Designing an antibody against ATP synthase subunit delta

The site on this target, ATP synthase subunit delta from Lachnospiraceae, is largely helical and mixes oily side chains with charged ones. An antibody Fv must cover the former without stranding the latter away from water. Every structure and outcome here is computed, and no binding has been measured.

Target sequence: MVIKMQQTAVHNNAVVLSELPVERSEVSGVLKTIESEPLLMEFLMSPVIFYRKKEAVEKKISKAAGLSKTMTGFLLVMIRNHNERIIPDILREYLRLEDEKAGILKAELFYTDEGNLEADKKKAKASLEKLFPDAKFDFAVHQDKNLIGGYLVRCKNFEIDRSYKGQLRQLQNKLYGR

Starting antibody: VH: QVQLVQSGAEVKKPGSSVKVSCKASGGTLLLRPVSWVRQAPGQGLEWMGWILPVLEKTNYAQKFQGRVIITADESSNTAYMELNSLKSEDTAVYYCAKKRDPDLNDDSDEYYSGLDIWGQGTMVTVSS VL: DIVLTQTPLSLPVSLGDQASISCRSSQSLVDSKGNTELHWYLQKPGQSPKLLIYKVSNRFSGVPDRFSGSGSGTDFTLKISRVEAEDLGVYFCSQDLGGKTITFGAGTKLELK

Backbone model:
């Protein structure tokens, strides 16, 4: 799957959210709630469920998650405007924007062997510190056995590929001009 | 920290129904599925179904479809399992179980995996 | 329906023995995100089941490191490097692929010879 370009609607709504009196923690909390139970988004995205029912469910989710009135209102407006599909992307973009304001960079580490995870993380951090010397890093770690061995780290628009899959691809490209 | 406490043991006659309760404390049942799992004496574990209370959405194992009704009461933070048309082979310990709620301060996926919170079990005996 | 086949059904051991329990799935347990949704539970006599290993190889909180899980796709193994008295009971593998249904293996009773 091609990495999707950040949509203008996602970014614009995340900026709106960043200008509202909401706490980063409540935005992070509702995103984690939605991501932990995929059935919730499956319900909200269903074309056969009336929006009044979707709004009623969202109010229950918001209450159970302890969301502010403002945060709840934002989510209800998204549902009313048929934007429920992009809600998770909006919340992720908001968190990214808030972390940039705080000088915290999100880094994704893809590793192959859990036994090497701490060593790979240390190496990835050192490499990122060369690129972003004054930044703090918030690592999200993912296992990806398709890399065959080694690791891959992504941060902002940089990718550092230390995987065996990447080394094989580079060799293949040199041999065949691809 | 969520605890699940079930209703007490029951003795039932064949053809009747039983309704077992599962009350949560230390957290809400609302946002994650609550499963019911039974175990006949000396036998293995058998999943019966779950409810996701916020959606009022249920999913039942095919073996129990038509005989089991799983419900939840949001105000009492309690899930219920009702099994109808009881037979002697329905004699079992009935458990409620769920996955732990996500920790908002932890990005680990460990809280999204496996049934890590179990009730104490409710013995239901079906005999004439 | 996804069927999980455990072997052996009974595993007599002496304390200090190494133990190995197999679980085979009728279909792959890898989800669209690359997670393998195979879990192990231990049920001690008179107790509710307790989560032991989640997603093939991850020890749940408080589980000793003598327990290890491995496998991929359809074939999975739980190993106990040195069996202790507290490890006796019935071990179940379980799947919850896609969050729709849950299946358990028939169980493996770990018991003293």

Numbering runs sequentially along each chain. Antibody residues are marked heavy or light, and unmarked residues belong to the target. Each candidate is compared with the template, the best design so far.

1. Problem: What follows from asparagine in place of heavy Leu30 and glutamate in place of heavy Leu55? Solution: Predicted binding is greatly reduced. In the template, heavy Leu30 rests against Lys60, while heavy Leu55 covers a hydrophobic patch of Leu39, Leu40, Phe43 and Val57. The candidate has no reliable pose, but burying a charge in that patch is probably costly.

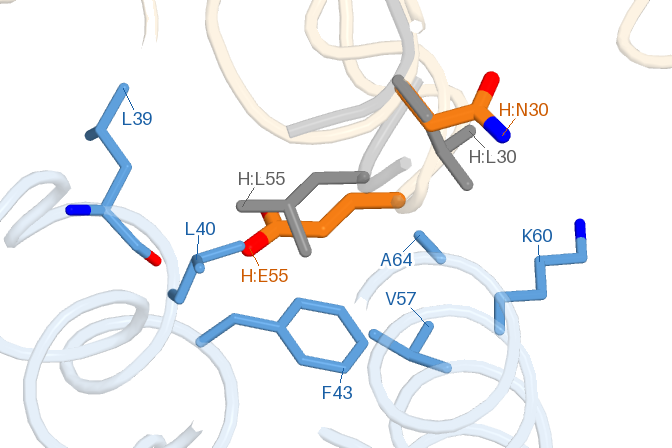
Heavy Asn30 and Glu55 near target Leu39, Phe43 and Lys60, with old side chains gray, new ones orange and target residues blue. Here and below, any dashes link polar atoms that lie close in one sampled model; only those that persist from model to model count as bonds in the text.

2. Problem: How do asparagine in place of heavy Leu31 and arginine in place of heavy Leu55 fare? Solution: Computed binding drops steeply, and the docking becomes uncertain. Heavy Leu31 normally touches Ile61 and Ala64, so both replacements put polar groups where nonpolar surfaces meet.

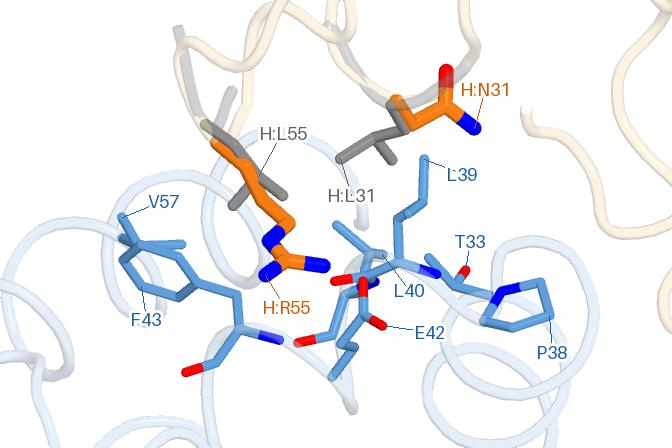
Heavy Asn31 and Arg55, overlaid on the template pose, with target Leu39, Leu40 and Phe43.

3. Problem: What about phenylalanine in place of heavy Leu55, with tyrosine in place of heavy Glu56? Solution: The pair is predicted to be strongly deleterious, leaving no dependable pose. Heavy Glu56 only grazes Lys53 and Lys60 in the template. Phenylalanine preserves hydrophobicity, so shape may matter at heavy position 55, although the tyrosine could be responsible.

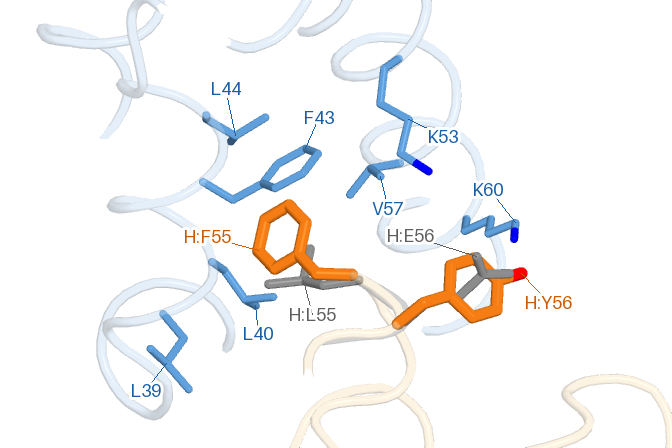
Heavy Phe55 and Tyr56, overlaid on the template pose, with target Phe43, Lys53 and Lys60.

4. Problem: What comes of threonine in place of heavy Val54 and arginine in place of heavy Pro102? Solution: Predicted affinity is much lower. The valine lies against Lys60, and the proline against Lys32 and Ser36. In the candidate the antibody shifts, the threonine meets Ile61, and the arginine crowds Lys32 with a probably repulsive positive charge.

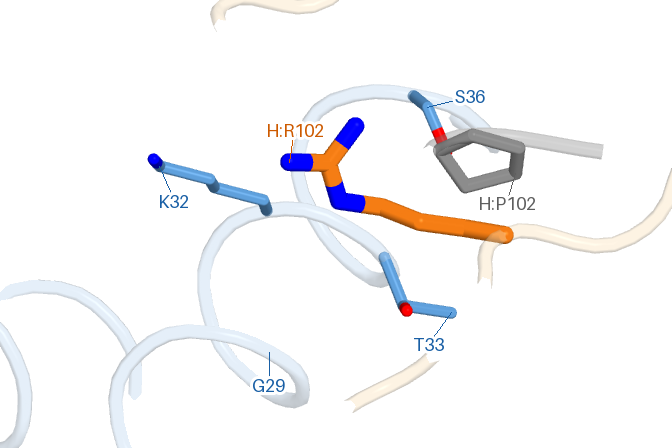
Heavy Arg102 with target Lys32 and Ser36.

5. Problem: And isoleucine in place of heavy Leu52, with glutamate in place of heavy Pro102? Solution: Predicted binding is far weaker. Isoleucine keeps the Leu39 contact and glutamate forms a salt bridge with Lys32, yet the pose moves and heavy Leu31 leaves Ala64. Since neither charge succeeds at heavy position 102, proline's rigidity may be what matters.

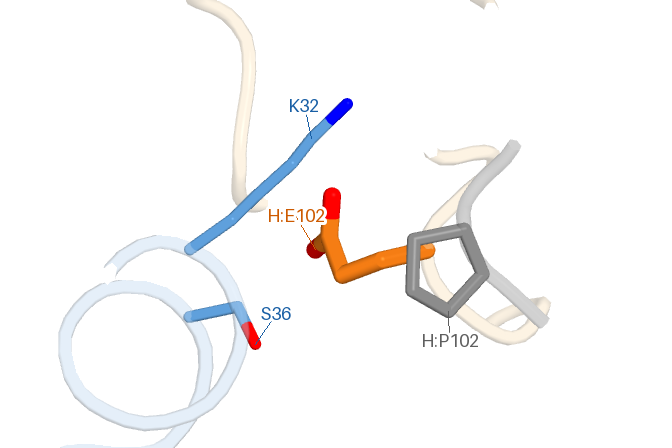
Heavy Glu102 with target Lys32 and Ser36.

6. Problem: What happens with serine in place of heavy Leu30 and asparagine in place of heavy Val54? Solution: Computed binding goes down sharply, with no settled pose. Both original side chains lean on Lys60, and polar substitutes presumably cover its hydrocarbon stem less well.

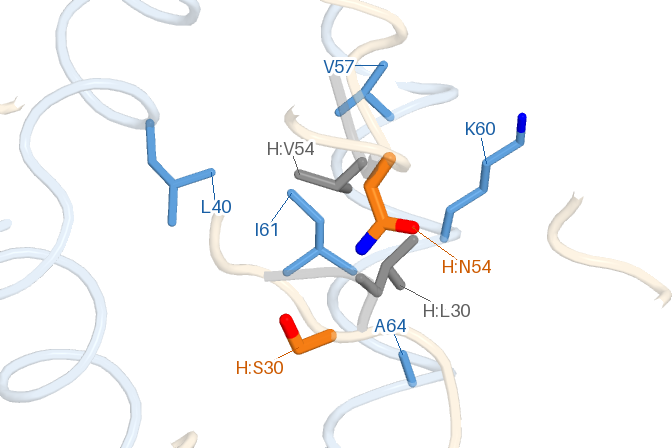
Heavy Ser30 and Asn54 with target Lys60, Ile61 and Ala64.

7. Problem: How about glutamine in place of heavy Leu52 and isoleucine in place of heavy Val54? Solution: Predicted binding is much reduced, and the antibody cannot be placed reliably. Glutamine brings an amide to the oily Leu39 contact, while isoleucine adds bulk near Lys60. Either could be the cause.

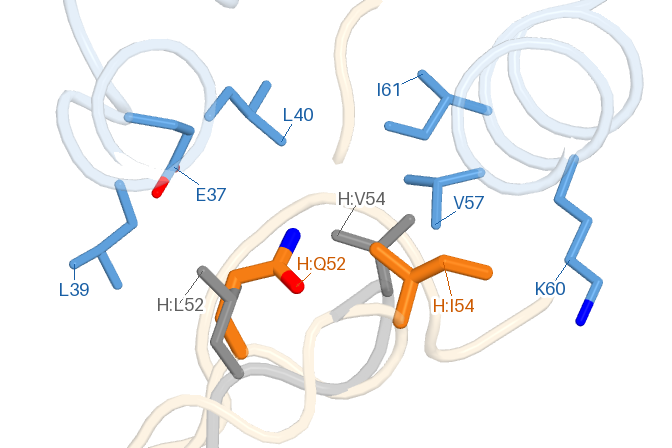
Heavy Gln52 and Ile54 with target Leu39, Leu40 and Lys60.

8. Problem: What is the effect of glutamine in place of heavy Asp103 and glutamate in place of heavy Asp107? Solution: Predicted binding is essentially unchanged. Heavy position 103 hydrogen-bonds to Lys32 through its backbone, which glutamine preserves. The glutamate is no longer close to the like-charged Asp138 but only brushes Arg24 and Lys32, and heavy Leu104 loses touch with Lys32.

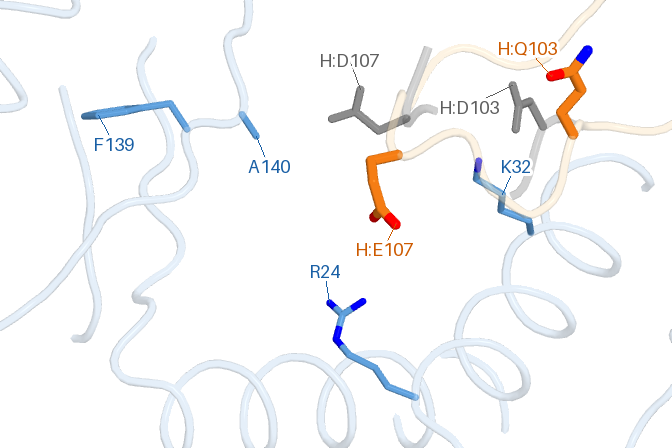
Heavy Gln103 and Glu107 with target Arg24 and Lys32.

9. Problem: What results from lysine in place of heavy Pro33 and threonine in place of heavy Leu55? Solution: Predicted affinity is lower. Lysine retains the proline's contact with Glu37 and adds Leu39. The shorter threonine, however, reaches only Phe43, and leaving the rest of that patch probably outweighs the gain.

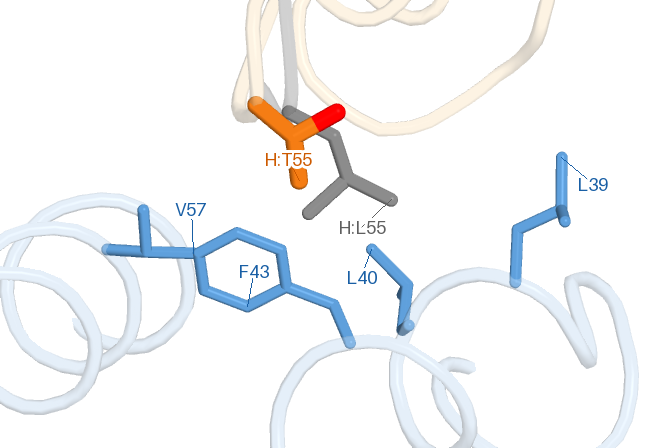
Heavy Thr55 with target Leu39, Leu40, Phe43 and Val57.

10. Problem: What of tyrosine in place of heavy Arg32 and glutamate in place of heavy Val54? Solution: Computed binding falls a long way, and no convincing pose emerges. Tyrosine cannot form the arginine's salt bridge with Glu37, and glutamate replaces a nonpolar contact with Lys60. Their effects cannot be separated.

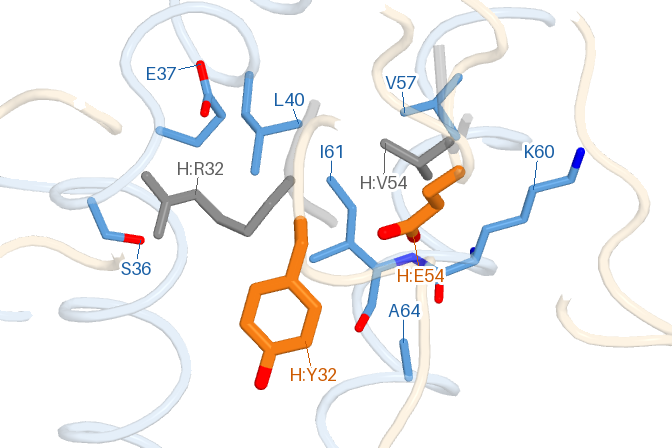
Heavy Tyr32 and Glu54, overlaid on the template pose, with target Glu37 and Lys60.

11. Problem: What follows from histidine in place of heavy Arg32 and arginine in place of light Lys100? Solution: Predicted binding is improved. Histidine trades the Glu37 salt bridge for a hydrogen bond and nestles against Ser36 and Glu37. Heavy Lys99 now pairs with Glu37 and bonds to the Ser36 backbone. Light Arg100 forms a salt bridge with Glu42, where lysine had no steady contact. Both acids thus have partners, a plausible source of the gain. This candidate becomes the template.

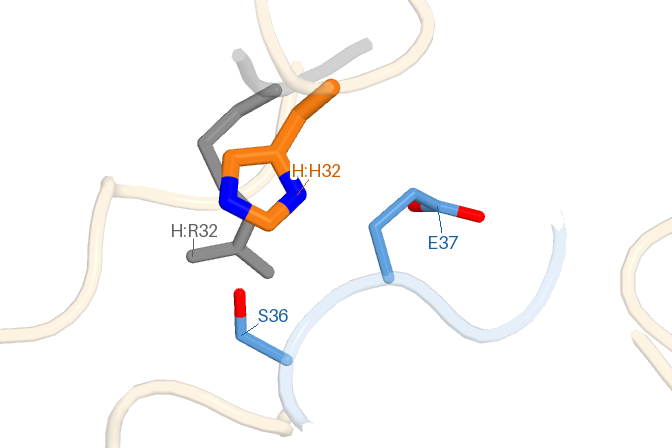
Heavy His32 with target Ser36 and Glu37.

12. Problem: How does phenylalanine fare in place of both heavy Leu52 and heavy Leu104? Solution: Predicted binding is stronger. Heavy Phe52 extends the Leu39 contact to Glu37 and Leu40. Heavy Phe104 extends the Gly29 contact to Val30, Ala65 and Leu67, and its backbone bonds to Ser25. The rings appear to fill space that leucine leaves open, despite a few lost contacts elsewhere. Both are carried forward.

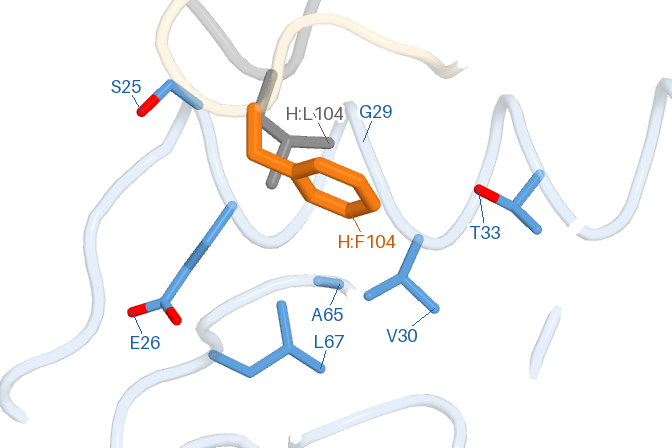
Heavy Phe104 with target Gly29, Val30, Ala65 and Leu67, the old binder overlaid on the new pose.

13. Problem: What about glutamate in place of heavy Asp107 and lysine in place of heavy Glu110? Solution: The pair is predicted to be neutral. Heavy position 107 loosens its contacts with Arg24 and Ser25 and loses a hydrogen bond to the latter's backbone. Heavy position 110 gives up a glancing contact with Lys32. These interactions seem dispensable, and the template stays.

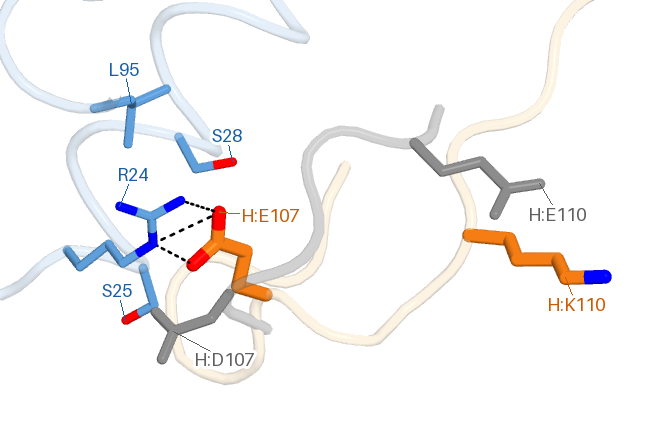
Heavy Glu107 and Lys110 with target Arg24 and Ser25.

14. Problem: What comes of leucine in place of heavy Phe52 and threonine in place of heavy Asp106? Solution: Computed binding goes down. Leucine touches only Leu39, abandoning Glu37 and Leu40, and heavy Glu56 loses a salt bridge with Lys53. Heavy position 106 merely skims Ser25 either way, so the missing ring is the likelier cause.

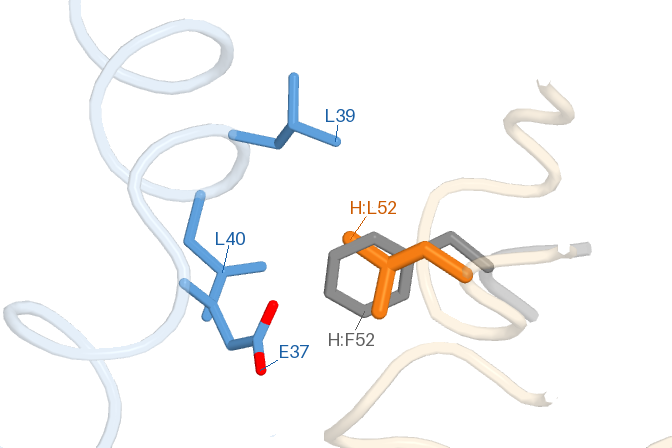
Heavy Leu52 with target Glu37, Leu39 and Leu40.

15. Problem: And asparagine in place of heavy His32, with isoleucine in place of heavy Asn105? Solution: Predicted affinity is about the same. Asparagine stays against Glu37 without the hydrogen bond, while heavy position 105 goes from grazing Ser25 to bonding with it through the backbone. Loss and gain may cancel, and neither replacement is kept.

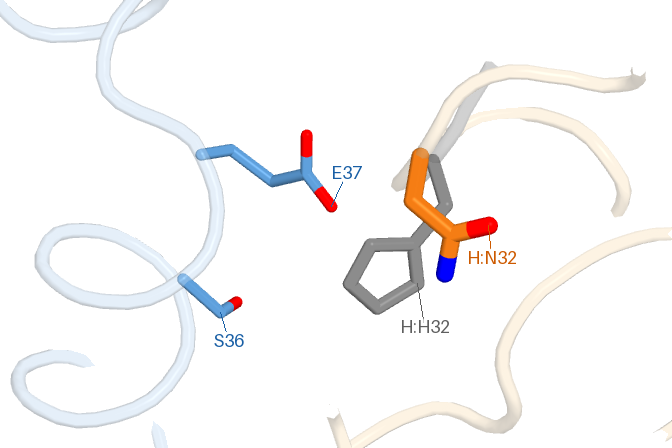
Heavy Asn32 with target Ser36 and Glu37.

16. Problem: What happens with arginine in place of heavy Lys99 and leucine in place of heavy Phe104? Solution: Predicted binding is weaker. Arginine preserves the lysine's bonds to Ser36 and Glu37. Leucine keeps Gly29 and Leu67 but misses Val30 and Ala65, suggesting that this hollow suits a larger side chain.

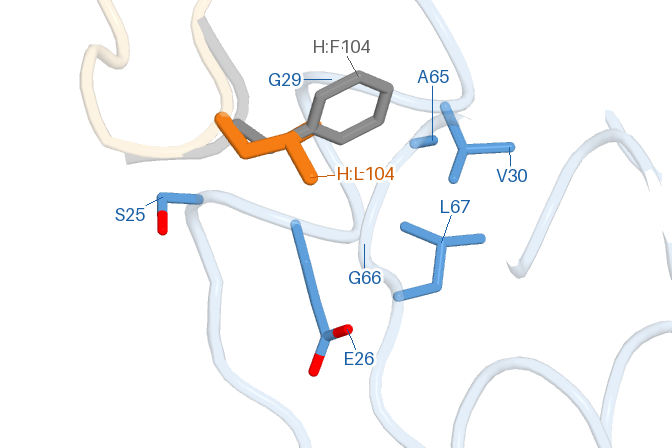
Heavy Leu104 with target Gly29, Val30, Ala65 and Leu67.

17. Problem: What results from asparagine in place of heavy Asp106 and glutamate in place of heavy Ser113? Solution: The change is predicted to be beneficial. Heavy position 106 still only skims Ser25, but glutamate reaches Ser36, where serine had no steady contact. Heavy Tyr111 gains a hydrogen bond to Ser36, heavy Leu31 meets Ala65, and heavy Lys57 meets Leu39. The fit may be tighter overall, though neither replacement can be credited alone. Both are kept.

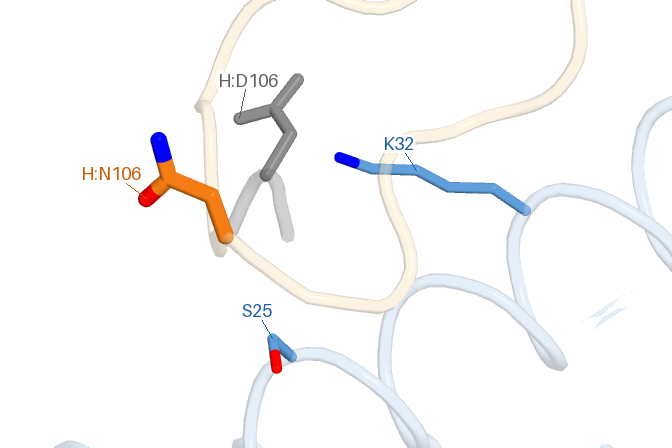
Heavy Asn106 with target Ser25 and Lys32.

This last candidate is the best overall, with predicted binding far stronger than at the start. It carries heavy His32, Phe52, Phe104, Asn106 and Glu113, plus light Arg100.

Final antibody: VH: QVQLVQSGAEVKKPGSSVKVSCKASGGTLLLHPVSWVRQAPGQGLEWMGWIFPVLEKTNYAQKFQGRVIITADESSNTAYMELNSLKSEDTAVYYCAKKRDPDFNNDSDEYYEGLDIWGQGTMVTVSS VL: DIVLTQTPLSLPVSLGDQASISCRSSQSLVDSKGNTELHWYLQKPGQSPKLLIYKVSNRFSGVPDRFSGSGSGTDFTLKISRVEAEDLGVYFCSQDLGGRTITFGAGTKLELK

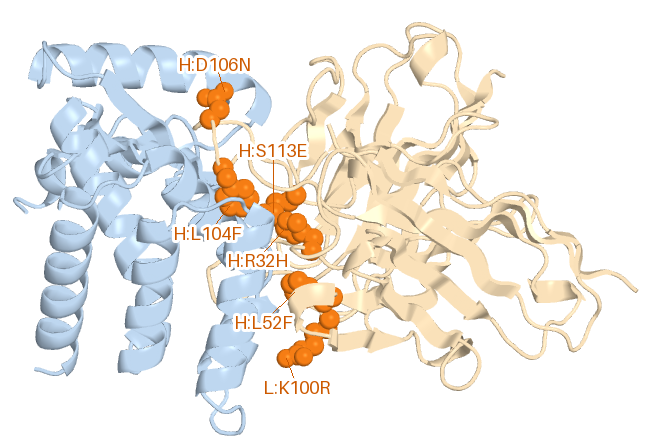
The final complex, with the target pale blue, the antibody pale orange and side chains that differ from the start as orange spheres.

Because replacements come in pairs, preferences at single positions remain inferences. The predictions favor nonpolar cover: leucine at heavy 55 and phenylalanine at heavy 52 over the Leu39 patch, phenylalanine at heavy 104 beside Val30, Ala65 and Leu67, and heavy Leu30, Leu31 and Val54 along the Lys60 to Ala64 stretch. Around these, they favor positive partners for Glu37 and Glu42, at heavy 99 and light 100, and polar side chains near Ser36. Heavy positions 103, 105, 107 and 110 appear tolerant. The modelled results argue against polar or charged replacements at the oily contacts, and against disturbing heavy Val54, Leu55 or Pro102, even for a new salt bridge.